The target is the baseplate assembly protein of Campylobacterales, possibly a single domain of it.

Target sequence: MKQQLNTQEAISRILITPLLSRVNMPEYGSLLFELIDKPINDEWILDATRYTYEAIEKNEPRVSIKKVSISTGESVSINITYLENGVTQTFNIGFQEVTNAAA

Starting nanobody, numbered sequentially along its chain: QVQLQESGGGLVQPGGSLRLSCAASGSVSNWYIMGWYRQAPGKQRELVAAINIKGRINYADSVKGRFTISRDNAKNTVYLQMNSLKPEDTAVYYCTAIDEENLDSYWGQGTQVTVSS

Structure prediction before any mutation:
Amino acid sequence: MKQQLNTQEAISRILITPLLSRVNMPEYGSLLFELIDKPINDEWILDATRYTYEAIEKNEPRVSIKKVSISTGESVSINITYLENGVTQTFNIGFQEVTNAAA
Amino acid sequence: QVQLQESGGGLVQPGGSLRLSCAASGSVSNWYIMGWYRQAPGKQRELVAAINIKGRINYADSVKGRFTISRDNAKNTVYLQMNSLKPEDTAVYYCTAIDEENLDSYWGQGTQVTVSS
């Protein structure tokens, strides 16, 4: 029997996996890896928000995304507020995890 | 609570113009970024235009020279003037905004723009 990732582990895996990197799963993953080494400006924030939303909505049916928030400063993180089974949850992932996974 | 309300969509012939408006209401007093995404059937949502609180603007290459974004900070409203419309501009247009305090992102419900002869 295949073990199912818990919801936050599944979201993390979707976000850190480069889109098209899985041969048999062309829609699995996110475009967040394209933002590595780009300047963190208004366009970066908008793209990071969109890529996060679209990747989770396409690949994680257990959740309904309520908002996505980008924290900037000395480090960058993505904050996701979602509804699962009628309960609002918040999950945070540092962008360094995307960078590490793509290396 | 925050609401983004789009208006101004509709049916227009190629070469025509439309002006979209999006008013933000609720508990957020300052918007860092306001802008527009669009999604055509079967396609991914794409950024059309964005304007930050200091007036810096970003356009998608496909709309440069035809679309103009502006904002009225006193009314918490962003506008998109769309000129020289083409059938490929047909999509649902979504208002997007990022608050200044927490960088929380919000999306509206969308307004349909249809360009056809």

Every effect reported here rests on computer-predicted structures and interfaces, not on measurement.

What is the effect on binding of swapping the binder's Arg56 to Ser and Asn102 to Gln? Arg56, in CDR2, forms a salt bridge with target Glu43, while Asn102, in CDR3, only grazes target Ser69. Predicted binding is about unaltered, so the starting design remains the running best. Serine cannot make that salt bridge, but the candidate's position on the target is too uncertain to explain the tie.

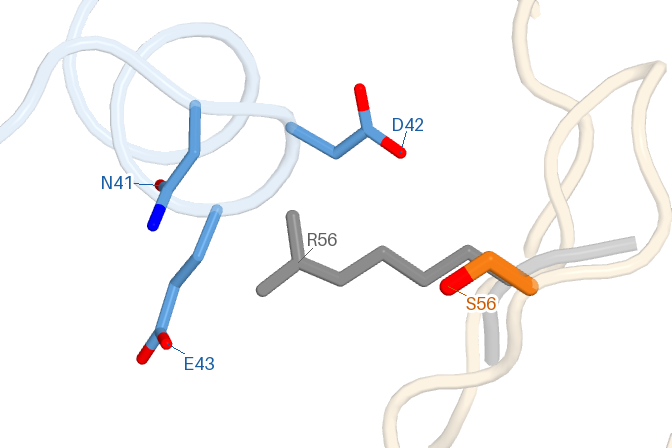
Arg56 to Ser near target Asn41, Asp42 and Glu43, with the old side chain gray, the new one orange and target residues blue. The close-ups each come from a single predicted structure, whose polar contacts are dashed; only those that persist from model to model count as bonds in the text.

How do Asn58 to Tyr and Ser105 to Ala affect recognition of the target? Asn58, in CDR2, touches and hydrogen-bonds to target Glu43. Ser105, in CDR3, rests against target Thr49 and hydrogen-bonds to the backbone of target Val68. Predicted recognition improves greatly, and both swaps are carried forward.

Tyr58 lies against Glu43 without the hydrogen bond. Ala105 keeps the Thr49 contact and the backbone-to-backbone bond with Val68, giving up only the side-chain bond. Elsewhere, binder Thr96 now meets target Leu46, and binder Ile98 meets target Ile45. Closer nonpolar packing may outweigh the lost hydrogen bonds, though neither swap can be credited alone.

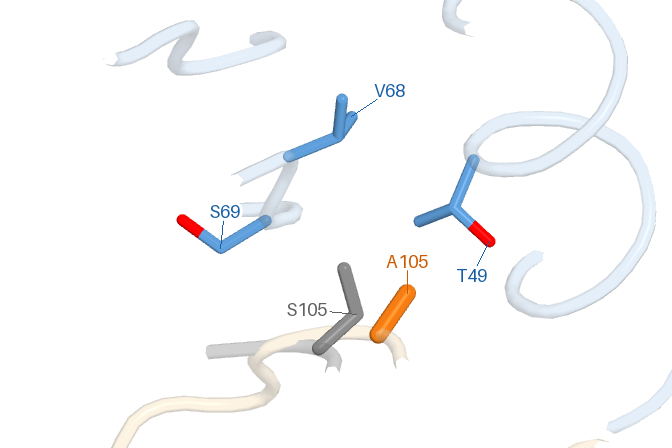
Ser105 to Ala beside target Thr49, Val68 and Ser69.

Do Ile33 to Arg and Tyr58 to Thr confer improved recognition? Ile33, in CDR1, sits against target Asp42 and Leu46, and Tyr58 against target Glu43. No, predicted recognition worsens sharply, and no reliable binding arrangement emerges. Arginine might complement the acids nearby, but it is a poor partner for leucine, and threonine offers less surface than tyrosine. Either could be responsible.

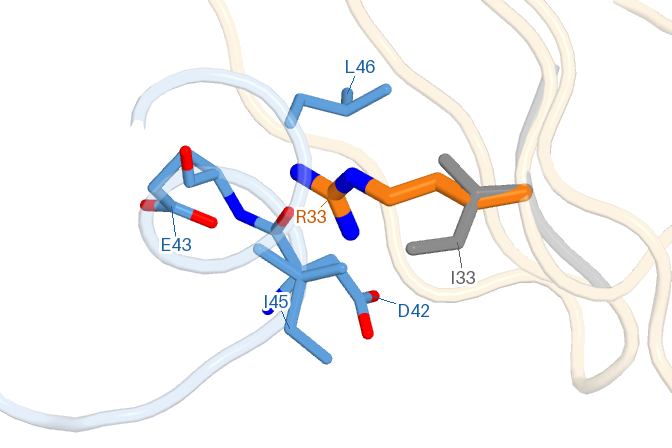
Ile33 to Arg, laid onto the earlier design's pose, with target Asp42, Glu43, Ile45 and Leu46.

Does Tyr32 to His disrupt association with the target? This CDR1 tyrosine hydrogen-bonds to target Asp42. Yes, predicted association is weakened. His32 only brushes Asp42. Histidine can donate a hydrogen bond, but it is probably too short to replace the tyrosine hydroxyl here.

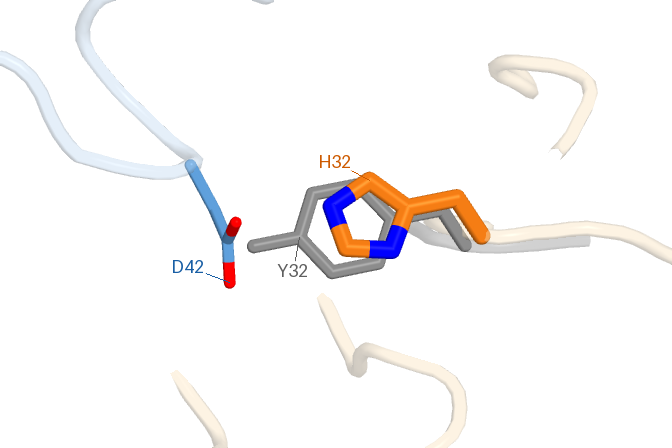
Tyr32 to His near target Asp42.

Do Asn52 to Arg and Asp104 to Leu leave binding better or worse than in the running best? Asn52, in CDR2, touches and hydrogen-bonds to target Asp42, and Asp104, in CDR3, forms a salt bridge with target Lys67. Much worse, by prediction, and the binder cannot be placed with confidence. Leucine cannot pair with lysine's charge, and arginine may be too long for a spot that fits asparagine, but the two effects cannot be separated.

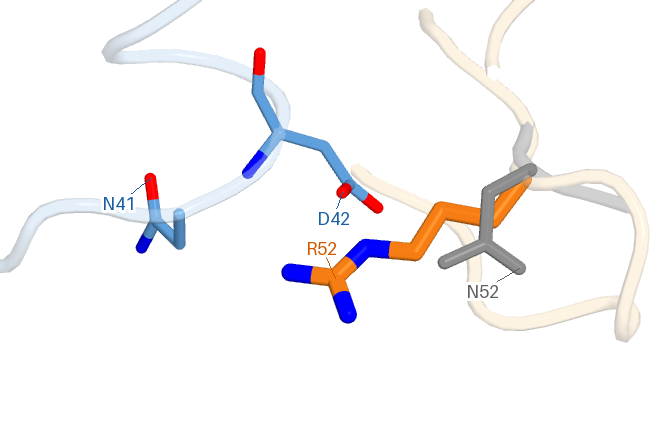
Asn52 to Arg, laid onto the earlier design's pose, with target Asn41 and Asp42.

Does the Tyr32 to Gln candidate bind less well than the running best? The tyrosine is a hydrogen-bond partner of target Asp42. Yes, it is predicted to bind far less well, with no dependable pose. Together with the histidine result, this suggests that being a donor is not enough, and that tyrosine's reach and rigid ring matter.

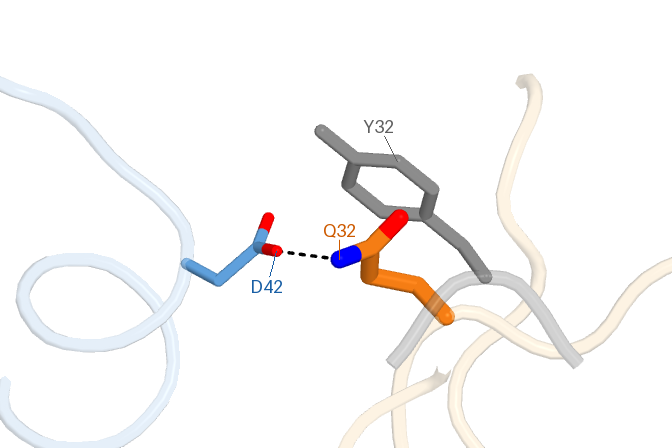
Tyr32 to Gln near target Asp42.

What do Asn52 to Gln and Ile98 to His do to binding? Asn52 hydrogen-bonds to target Asp42, while Ile98, in CDR3, nestles against target Ile45 and Leu46. Predicted binding suffers badly, and the arrangement of the complex becomes uncertain. Glutamine's extra carbon may misplace the amide, or a polar ring may sit poorly on two greasy helix residues.

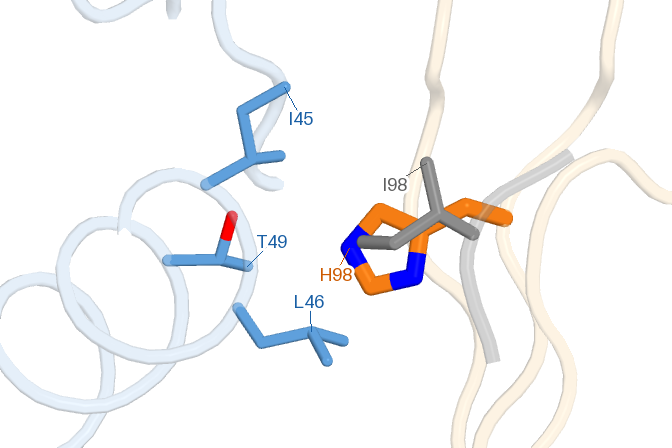
Ile98 to His beside target Ile45, Leu46 and Thr49.

How well does the binder recognise the target after Leu103 to Ser? In the running best, this CDR3 leucine only skims Val68, Ser69 and Ile70 on a target strand. Predicted recognition suffers greatly, with no settled pose. Such light contacts do not explain so large a loss, though leucine's nonpolar bulk may help position the loop.

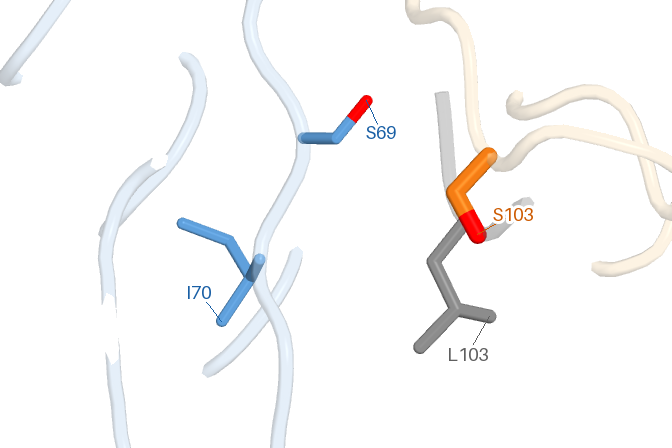
Leu103 to Ser near target Ser69 and Ile70.

Do Ala50 to Met and Ile98 to Val improve recognition? The binder's Ala50, in CDR2, lies at the edge of contact with target Leu46, and Ile98 presses on target Ile45 and Leu46. No, modelled recognition is far worse, and the binder's placement is unclear. Methionine may crowd the space beside Leu46, or valine, one carbon smaller than isoleucine, may leave a gap.

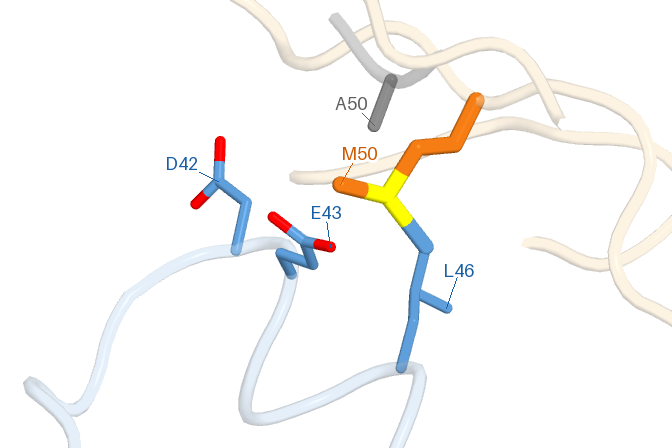
Ala50 to Met near target Asp42, Glu43 and Leu46.

Does Thr96 to Ala disrupt association? Thr96, at the base of CDR3, leans on target Leu46. Yes, predicted association is severely disrupted, and no trustworthy pose is found. Threonine's branched side chain probably completes the packing around Leu46, and it may also brace the loop.

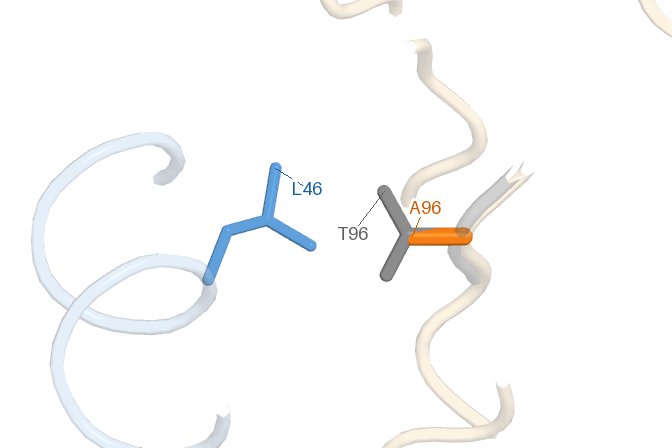
Thr96 to Ala, laid onto the earlier design's pose, with target Leu46.

Is binding better or worse with Tyr58 to Val and Asn102 to Ser? Tyr58 lies against target Glu43, while Asn102 just brushes target Ser69 and Ile70. Far worse, according to the prediction. Val58 hardly reaches Glu43, Ser102 only grazes Ser69, and binder Arg56 loses its salt bridge with Glu43. With less contact around that glutamate, losing the ring is the likelier cause, although it is not tested alone.

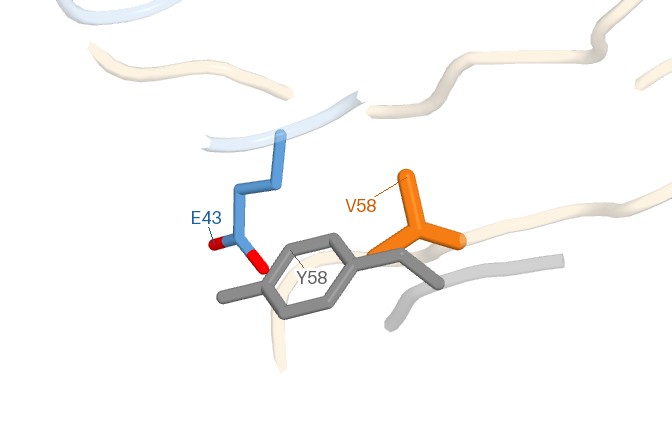
Tyr58 to Val near target Glu43.

Does the candidate with Lys54 to Asn and Asp99 to Thr bind less well than the running best? Neither the binder's Lys54, in CDR2, nor its Asp99, in CDR3, makes steady contact with the target. No, it is predicted to bind better, and both swaps are carried forward.

The new residues make no steady contact either, but binder Leu103 gains a backbone-to-backbone hydrogen bond with target Ile70. The effect therefore looks indirect, perhaps through CDR3 settling along the target strand. Which swap is responsible is unknown.

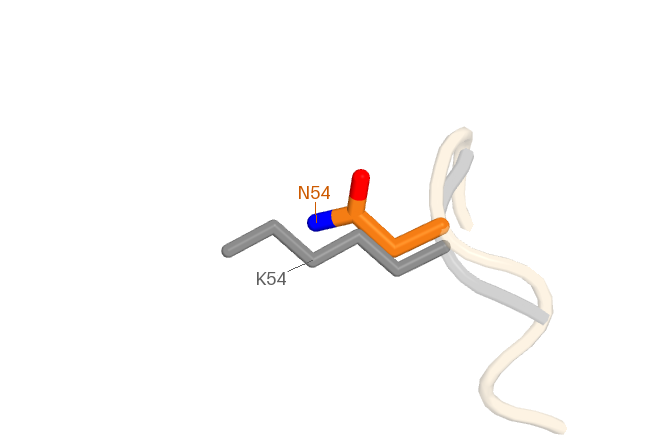
Lys54 to Asn, with no target residue close enough to be drawn.

What effect does Leu103 to Phe have on binding? The leucine now rests on target Ile70 as well as bonding to its backbone. Predicted binding suffers heavily. Phe103 loses both interactions and touches target Ile45 instead. The bulkier ring seems to draw this part of the loop away from the strand.

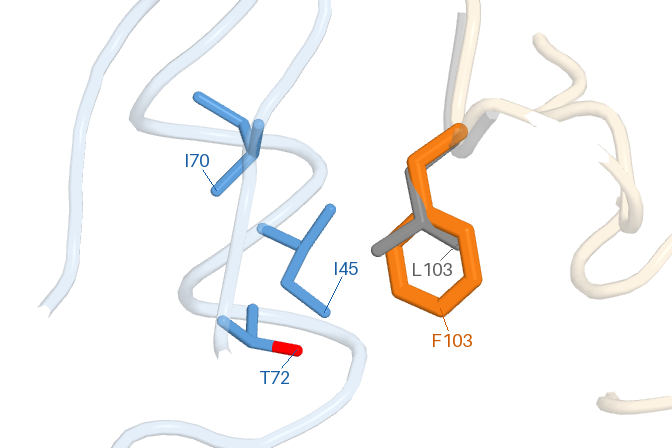
Leu103 to Phe with target Ile45, Ile70 and Thr72.

How does recognition respond to Leu103 to Tyr? Again the residue replaced holds target Ile70 through both side chain and backbone. Predicted recognition suffers. Tyr103 likewise trades Ile70 for target Ile45, suggesting that an aromatic ring fits here less well than leucine.

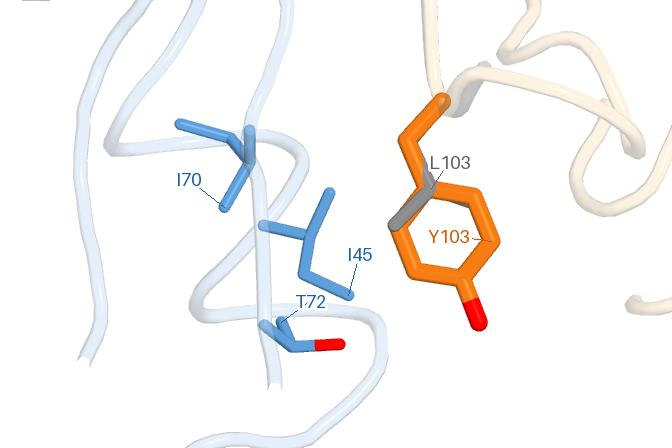
Leu103 to Tyr with target Ile45, Ile70 and Thr72.

Does Asp104 to Glu confer improved recognition? The aspartate touches target Lys67 and Ser69 and forms a salt bridge with the lysine. Yes, predicted recognition improves, and this candidate becomes the running best.

Glu104 keeps the same partners and the salt bridge, while framework Arg45 of the binder stops pressing against target Glu54. These contacts do not account for the gain. Possibly the longer side chain reaches the lysine with less strain.

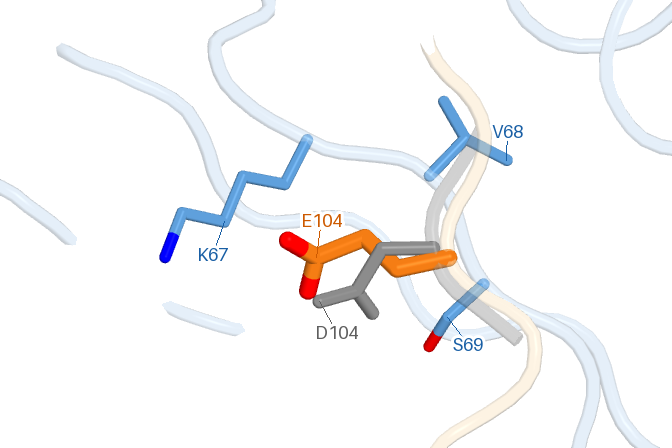
Asp104 to Glu beside target Lys67, Val68 and Ser69.

Do Tyr32 to Gly and Ile98 to Met disrupt association? Tyr32 hydrogen-bonds to target Asp42, and Ile98 sits against target Ile45 and Leu46. Yes, predicted association is strongly disrupted, leaving the pose in doubt. Glycine removes a side chain that has already proved hard to replace, though methionine may share the blame.

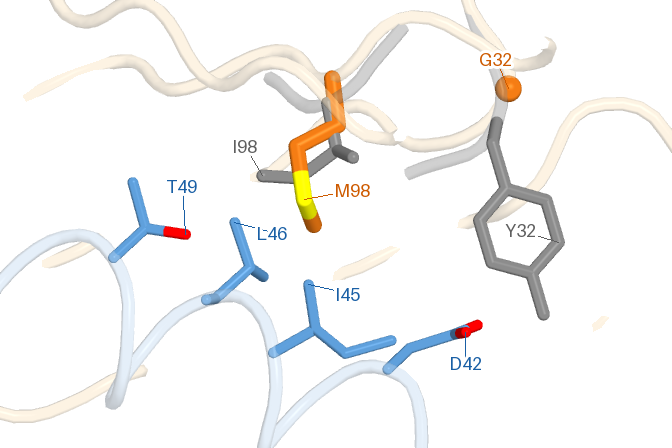
Ile98 to Met and Tyr32 to Gly, with target Asp42, Ile45, Leu46 and Thr49.

Does Ile98 to Met alone leave binding better or worse? The isoleucine covers target Ile45 and Leu46. Much worse, as modelled. Met98 still touches both, and binder Gln44 gains contact with target Leu31, but binder Thr96 loses target Leu46 and binder Leu103 no longer rests on target Ile70. Isoleucine's branched shape probably keeps its CDR3 neighbours seated in a way that flexible methionine cannot.

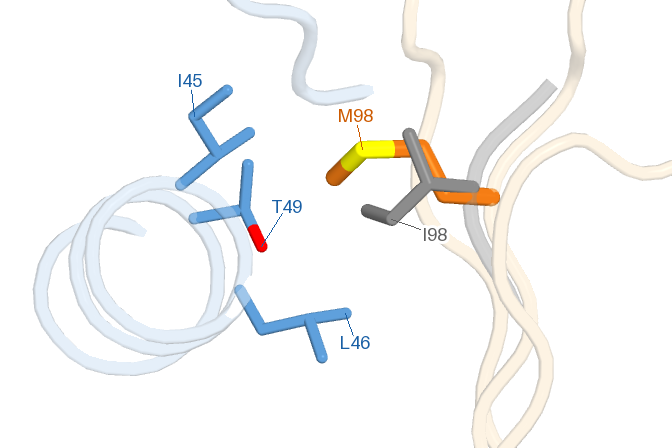
Ile98 to Met beside target Ile45, Leu46 and Thr49.

With Glu104 now in place, does the Leu103 to Phe candidate bind less well than the running best? Leu103 still touches target Ile70 and bonds to its backbone. Yes, it is predicted to bind less well. This time Phe103 keeps the backbone bond and touches target Ile45, Ile70 and Thr72. Keeping the bond may soften the loss, but the contacts do not explain why a loss remains; the ring may simply fit less comfortably.

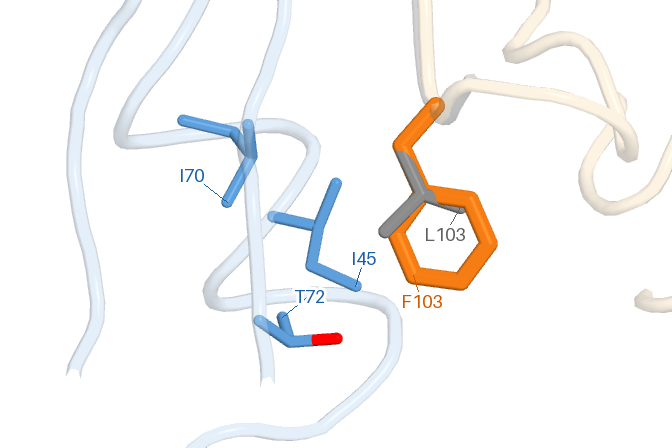
Leu103 to Phe in the Glu104 design, with target Ile45, Ile70 and Thr72.

What happens to binding with Tyr58 to Asn and Glu104 to Asp, which restore two starting residues? Tyr58 lies against target Glu43, and Glu104 touches target Ser69 and pairs with target Lys67. Predicted binding suffers greatly.

Asp104 keeps those contacts, but Asn58 leaves Glu43 and only grazes target Asp42. Binder Thr96 loses target Leu46, while binder Arg45 gains a backbone hydrogen bond to target Arg50. The drop is larger than the earlier gain from Glu104, which suggests that Tyr58 contributes too.

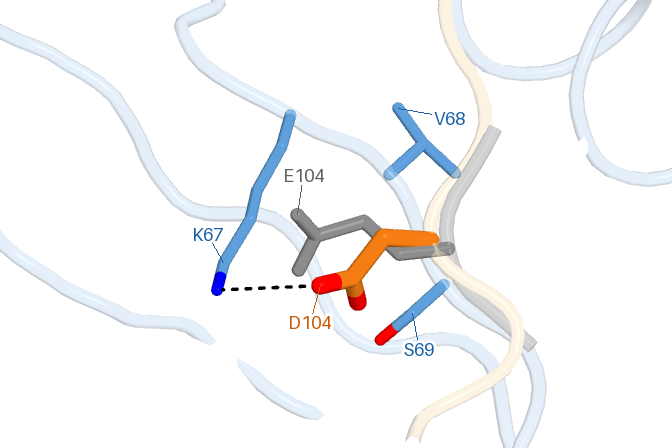
Glu104 to Asp beside target Lys67, Val68 and Ser69.

The overall best is the candidate that introduced Asp104 to Glu. It also carries Asn58 to Tyr, Ser105 to Ala, Lys54 to Asn and Asp99 to Thr. It is predicted to bind far better than the starting design, with a confidently modelled interface.

Final sequence: QVQLQESGGGLVQPGGSLRLSCAASGSVSNWYIMGWYRQAPGKQRELVAAININGRIYYADSVKGRFTISRDNAKNTVYLQMNSLKPEDTAVYYCTAITEENLEAYWGQGTQVTVSS

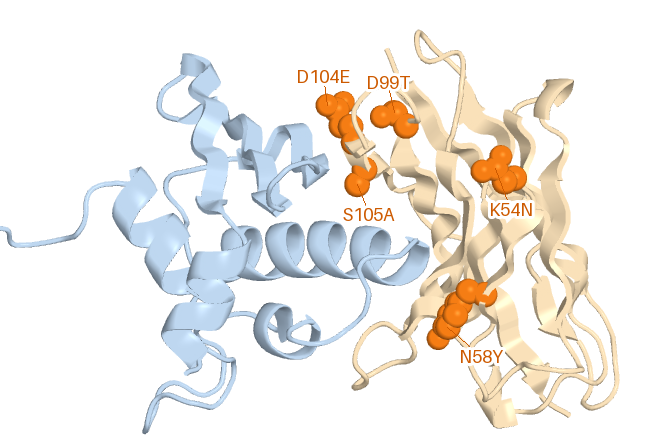
The whole final complex, with the target pale blue, the binder pale orange and side chains that differ from the start as orange spheres.

The predictions favor a binder that grips both a helix and a strand of this target. On the helix, target Ile45 and Leu46 want closely fitted, branched side chains, supplied by binder Ile33, Thr96 and Ile98. Acidic Asp42 and Glu43 take hydrogen bonds from binder Tyr32 and Asn52, salt bridges from Arg56 and the ring of Tyr58. Binder framework residues Tyr37, Arg45, Leu47 and Trp107 extend the contact as far as target Tyr53 and Glu54, though none is varied here.

Along the strand, the predictions favor backbone hydrogen bonds from binder Leu103 and Ala105 to target Ile70 and Val68, and an acid at binder position 104, preferably glutamate, facing target Lys67. They weigh against replacing the binder's Tyr32, shrinking its Thr96 or Tyr58, putting methionine at 98, or putting serine or an aromatic ring at 103. Fit appears to count for more than added contact, and even residues off the interface can matter, as the paired swaps at binder positions 54 and 99 suggest.